# Mutating a nanobody against a DUF3343 protein

The target is a DUF3343 domain-containing protein from Coprothermobacter proteolyticus: MEQHSTSGYYLITFPSVHHAMAFEDKARNGPLVFQLIPVPREISSSCGVAAKVQHITKEELLQLLREYNLSFSGVYFYADDGFSKPQRVL

The starting nanobody, numbered sequentially rather than by an antibody scheme: EVQLVESGGGLVQAGGSLGLSCSASGLTISGYIMGWYRQAPGKQREFVARISRGGDAFYADTVKGRFTISRDNAKNTVYLQMNSLKPEDTAVYYCSSAGINSPEYWGQGTLVTVSS

Co-folded model of the target and the binder:
Amino acid sequence: MEQHSTSGYYLITFPSVHHAMAFEDKARNGPLVFQLIPVPREISSSCGVAAKVQHITKEELLQLLREYNLSFSGVYFYADDGFSKPQRVL
Amino acid sequence: EVQLVESGGGLVQAGGSLGLSCSASGLTISGYIMGWYRQAPGKQREFVARISRGGDAFYADTVKGRFTISRDNAKNTVYLQMNSLKPEDTAVYYCSSAGINSPEYWGQGTLVTVSS
């Protein structure tokens, strides 16, 4: 019964602005609902830009990241419960 | 009110083919990423296919090469063509919509039963 479909979203972090821009270019017209946002304070990153990804399961996202051969530094899950800490999932 | 209505489910023998449709009302699908998911009895809902606004498709590994998702924006309809069906494909199939500034919408599902 447990699903990573708990209401929430994923955050993808990047090693550099170049990597974030390359992600955006590759994913812009693809099957991923995302938007670039400032990296939240609680996450340490070399790049101040992250991708917020919605409406996707963990398995879908990980498969898509592999198939698109996208470079990133980390993936976090943010639950919509208002009190859970983000959880690193990759 | 947004409605997604799946149709085309039924009983089919293993190795057979079946085409599903998802008609949308209250929502113009051209602005949305559309998808198909399925849920077998007693199992978690699983991803089947997604299609971008521009028609680029992405499939679960378990259905690649057998299933084809497509969209017809003029008819406001999404399709799932299922070939080489296996008993493991037996499930209720759901259509979904996804967009940045929109809640996720789901249909009520259509049952596909694949007999051996």

All structures and effects here are computed from predicted interfaces, not measured.

## Step 1: R50I

R50I is worth a look, because it sharply impairs predicted binding. The binder's R50, in CDR2, forms a salt bridge with target E60 and hydrogen bonds to the backbone of target P31 and H55. Isoleucine can do neither, and the model finds no reliable way to dock the variant.

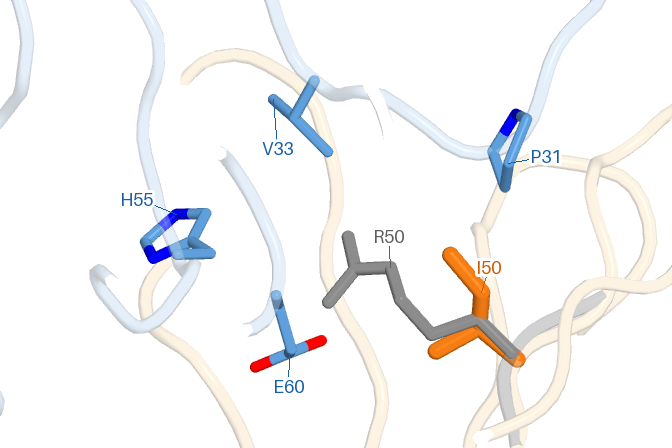
R50I overlaid on the earlier pose, with the old side chain gray, the new one orange and target P31, V33, H55 and E60 blue. Throughout, dashed lines are the polar contacts of just the one model drawn; some don't hold up in repeat predictions, and the text doesn't count them.

## Step 2: I33A/S52L

If I33A/S52L is made, the binder is predicted to bind far worse. In CDR1, I33 rests against target P31, L32 and V33, while S52 in CDR2 hydrogen bonds to the target's N29 backbone beside G30. The variant's placement is uncertain. Lost nonpolar surface, a lost hydroxyl or leucine's bulk could each be responsible.

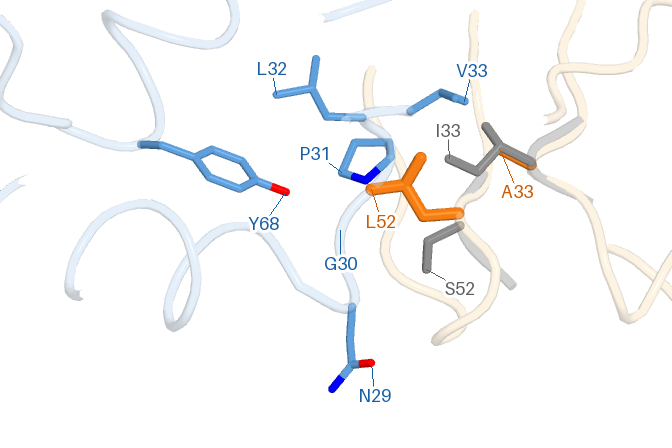
I33A/S52L overlaid on the earlier pose, with target N29 to V33 and Y68.

## Step 3: F58K

Once F58K is introduced, the modelled interaction weakens greatly. The CDR2 ring of F58 lies across target P31 and the helix residues Q63, L64 and E67. Lysine might seem a good partner for E67, but no dependable pose emerges, which suggests that broad nonpolar coverage matters more.

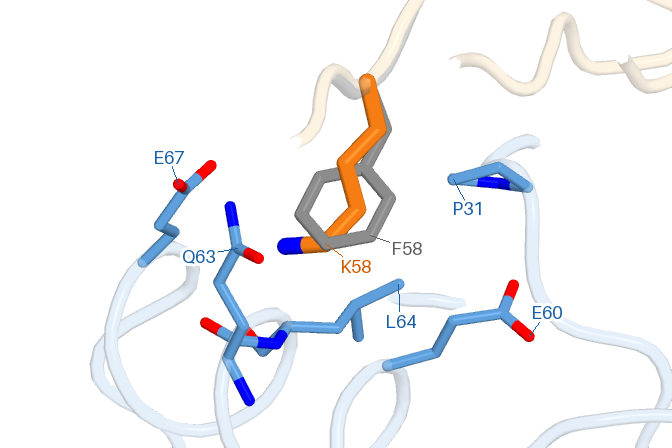
F58K overlaid on the earlier pose, with target P31, E60, Q63, L64 and E67.

## Step 4: R50N

The R50N form is expected to grip the target far less tightly, and its docking is unresolved. Asparagine can donate hydrogen bonds, but it is short and neutral, so it probably cannot link target E60 to the P31 and H55 backbone as arginine does.

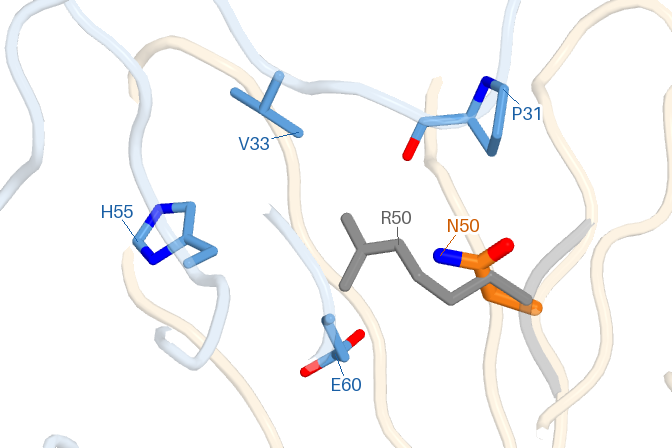
R50N overlaid on the earlier pose, with target P31, V33, H55 and E60.

## Step 5: Y59P/G99N

The predicted interaction with the Y59P/G99N variant is essentially unaffected. Binder position 59 bonds to target Q63 through its backbone, and proline preserves that. In CDR3, N99 loses glycine's backbone hydrogen bond to target H55 and only grazes V33 and H55, while binder I100 gains contact with target F34 and Q35. These changes may cancel out, and the starting design remains the incumbent.

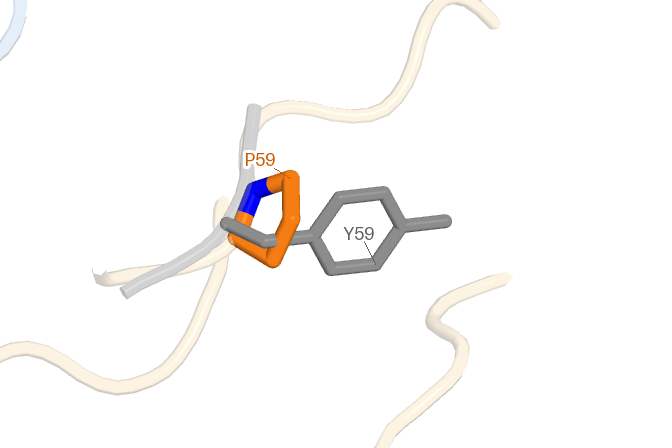
Y59P, with no target residue near enough to be drawn.

## Step 6: D56N

D56N deserves a look, because it improves predicted binding. The CDR2 aspartate only brushes target N29, whereas asparagine hydrogen bonds to its backbone. Binder R45 also gains contact with target H4, and I100 with target Q35. Shedding a negative charge near the target's backbone may be as helpful as the new bond. This becomes the incumbent.

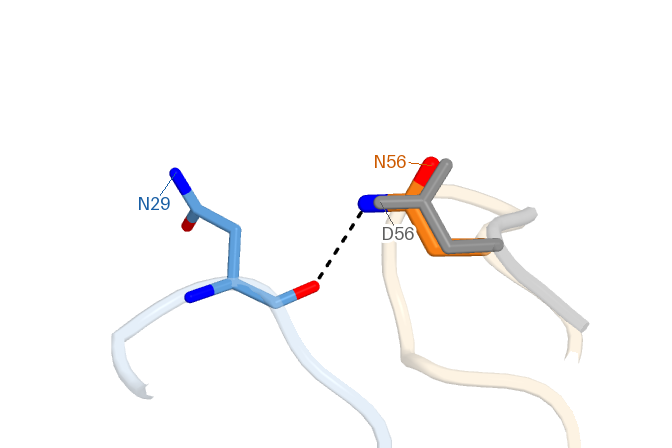
D56N beside target N29.

## Step 7: G54A/E104R

If G54A/E104R is made, predicted binding is far worse, with no trustworthy pose. G54 has no lasting target contact, though glycine may help CDR2 turn. E104 in CDR3 lies against target H55, and arginine reverses its charge. Either mutation could be the cause.

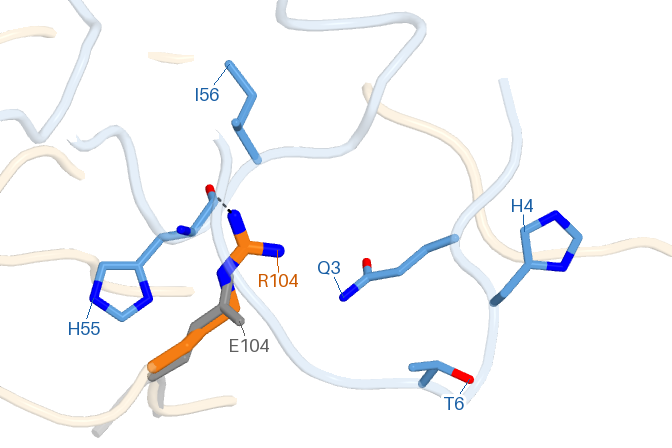
E104R with target Q3, H4, T6, H55 and I56.

## Step 8: F58K

Once F58K is introduced into the D56N incumbent, the computed interaction again weakens greatly and docking is uncertain. The nearby N56 apparently cannot make up for losing the ring over target P31 and L64.

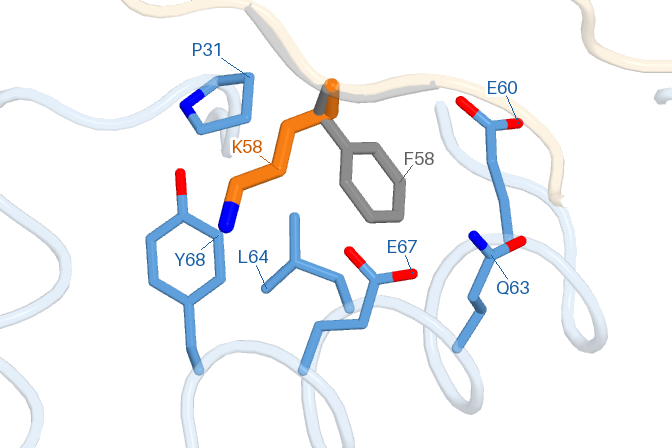
F58K overlaid on the earlier pose, with target P31, E60, Q63, L64, E67 and Y68.

## Step 9: G99V

The G99V form is predicted to grip far less tightly, and cannot be placed reliably. Binder G99 bonds through its backbone to target H55. Asparagine, tolerated here alongside Y59P, can adopt glycine-like backbone angles. Branched valine seldom does, so it may distort CDR3.

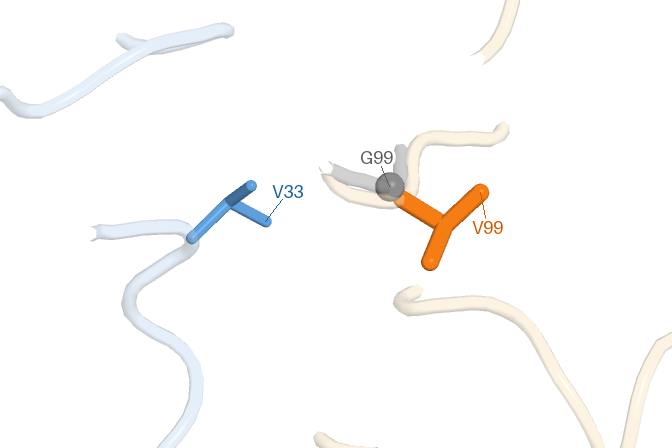
G99V beside target V33.

## Step 10: F58T

The modelled interaction with the F58T variant suffers badly, leaving no convincing pose. Threonine is probably too small to span target P31, Q63, L64 and E67. Together with lysine, this points to a need for phenylalanine's large, flat surface.

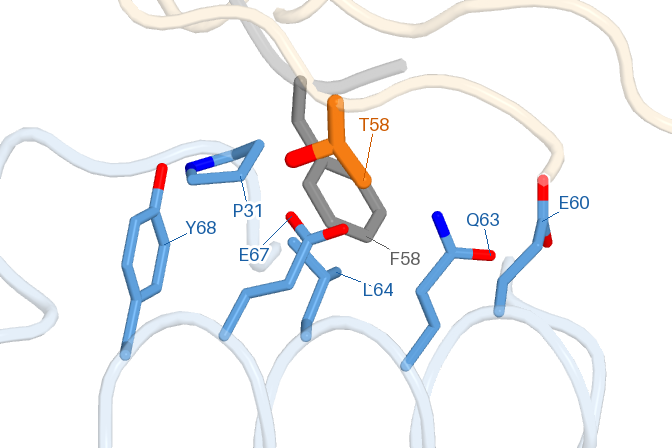
F58T with target P31, E60, Q63, L64, E67 and Y68.

## Step 11: N101H

N101H is worth noting, because it doesn't appreciably move predicted binding. In CDR3, N101 only skims target Q35 and Q54, and histidine makes no persistent contact. There seems to be little to lose in this background, and the incumbent stays.

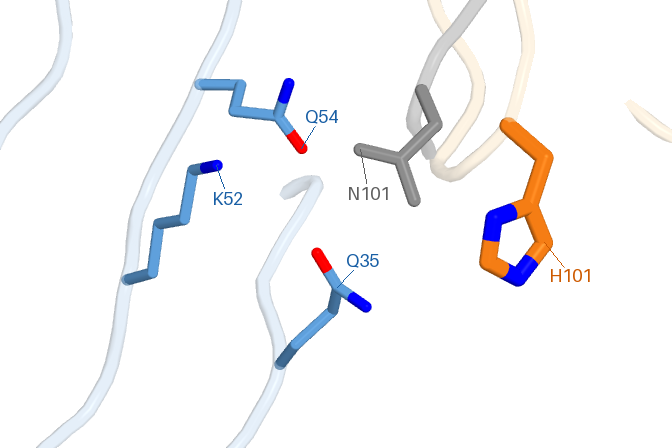
N101H with target Q35, K52 and Q54.

## Step 12: I100F

If I100F is made, the binder is expected to bind better. The CDR3 isoleucine touches target V33 and Q35, and phenylalanine extends that to F34, K52 and Q54. The larger ring likely covers these strands more fully, and binder N101 now hydrogen bonds to target Q54. The incumbent becomes D56N/I100F.

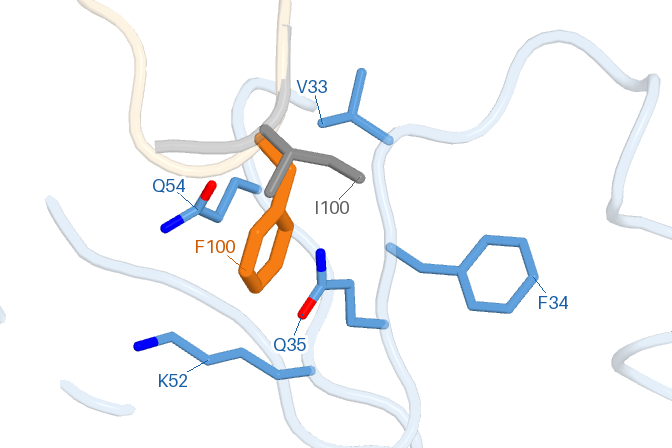
I100F with target V33, F34, Q35, K52 and Q54.

## Step 13: I33V/N101D

Once I33V/N101D is introduced, the predicted interaction strengthens. The binder's new V33 keeps contact with target P31 and V33 but gives up L32. D101 retains asparagine's backbone and side-chain hydrogen bonds to target Q54, and binder W106 gains contact with target H4.

These contacts don't clearly explain the gain. Aspartate may complement the nearby target K52, but neither mutation is tested alone. Both join the incumbent.

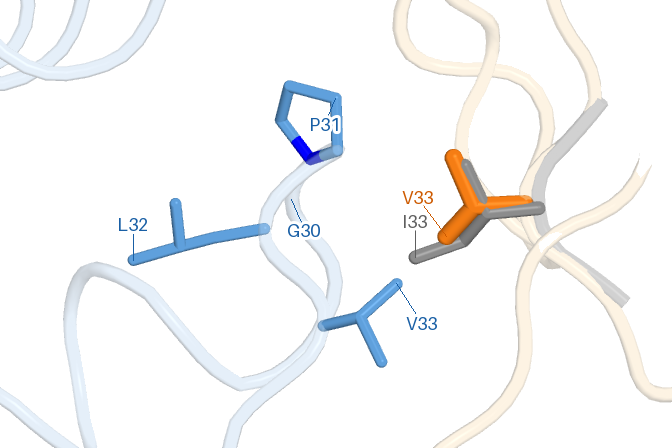
I33V with target G30, P31, L32 and V33.

## Step 14: D101K

The D101K form grips the target far less tightly in the prediction. The hydrogen bonds to target Q54 disappear, lysine finds no stable partner, and binder F100 loses contact with target K52. Repulsion between the two lysines is a plausible cause.

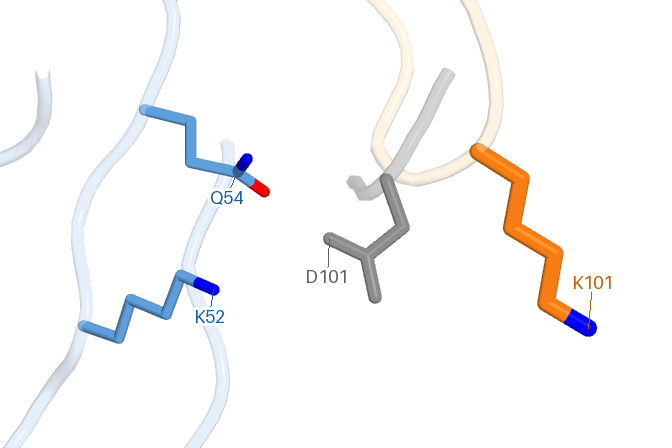
D101K with target K52 and Q54.

## Step 15: R50H

The computed interaction with the R50H variant suffers heavily. Histidine hydrogen bonds to target E60, but the salt bridge and the bonds to the target's P31 and H55 backbone are gone. Binder Y37 also stops pressing against E60. With isoleucine, asparagine and histidine all falling short, the site seems to need arginine's reach and charge.

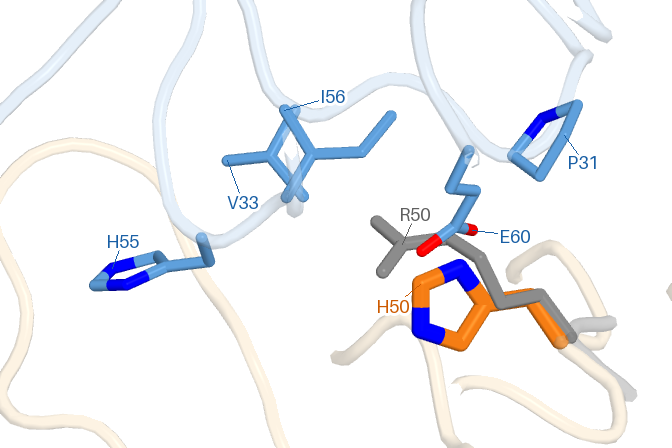
R50H with target P31, V33, H55, I56 and E60.

## Step 16: V33A/F100G

V33A/F100G merits a look, because it severely impairs predicted binding and leaves the pose in doubt. Alanine trims the binder side chain facing target P31 and V33, while glycine removes the ring covering the target's strands. Both sacrifice nonpolar surface, and their shares cannot be separated.

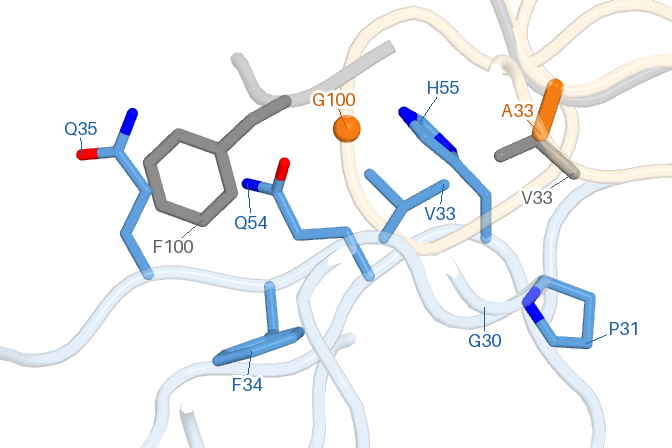
V33A/F100G overlaid on the earlier pose, with target G30, P31, V33, F34, Q35, Q54 and H55.

## Step 17: R53Q/G99Q

If R53Q/G99Q is made, the binder is predicted to bind far worse, with no credible docking. R53 in CDR2 has only glancing contact with target R28, whereas binder G99 bonds to target H55. The valine result makes position 99 the likelier culprit, though R53Q cannot be ruled out.

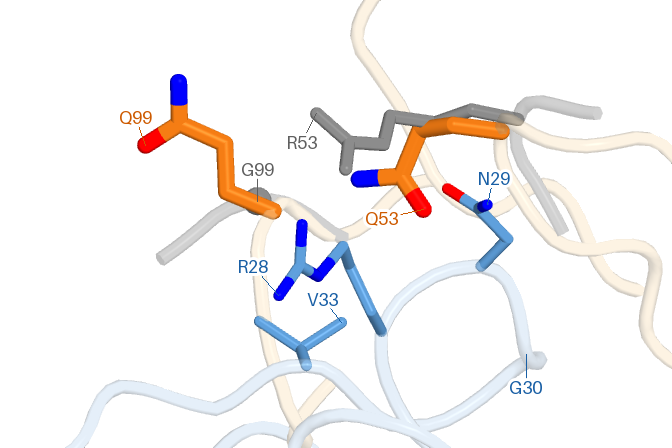
R53Q/G99Q overlaid on the earlier pose, with target R28, N29, G30 and V33.

## Step 18: N56M

Once N56M is introduced, the modelled interaction persists about unaltered. Methionine trades the hydrogen bond to the target's N29 backbone for contact with target Y68, and binder W106 no longer rests on target H4. This fits the idea that position 56 mainly benefits from being uncharged. The incumbent keeps N56.

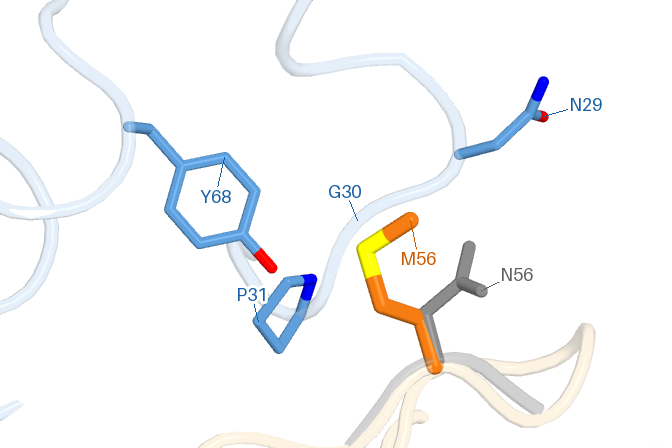
N56M with target N29, G30, P31 and Y68.

## What this target wants from a binder

The best design is I33V/D56N/I100F/N101D, predicted to bind far better than the start and with a confidently modelled interface: EVQLVESGGGLVQAGGSLGLSCSASGLTISGYVMGWYRQAPGKQREFVARISRGGNAFYADTVKGRFTISRDNAKNTVYLQMNSLKPEDTAVYYCSSAGFDSPEYWGQGTLVTVSS

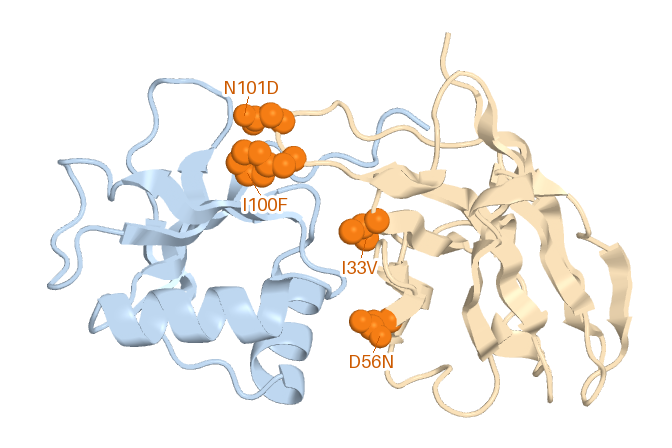
The final complex, with the target pale blue, the binder pale orange and the mutated side chains as orange spheres.

The predictions favor a charged anchor flanked by aromatic rings. Binder R50 ties target E60 to the P31 and H55 backbone, F58 covers target P31 and the helix around L64, and F100 covers the strands around target V33 and Q54. Framework residues Y37 and F47 also meet target E60, and K64 pairs with target E67, though none of these is tested by mutation.

Around that core, the predictions favor valine or isoleucine at binder position 33, a neutral residue such as asparagine or methionine at 56, glycine at 99, and aspartate or asparagine at 101 to bond with target Q54.

They argue against replacing the binder's R50 or F58, putting valine at 99 or placing lysine at 101. Alanine at 33, leucine at 52, glutamine at 53 or 99, alanine at 54, glycine at 100 and arginine at 104 are also suspect, but only on evidence from paired mutations.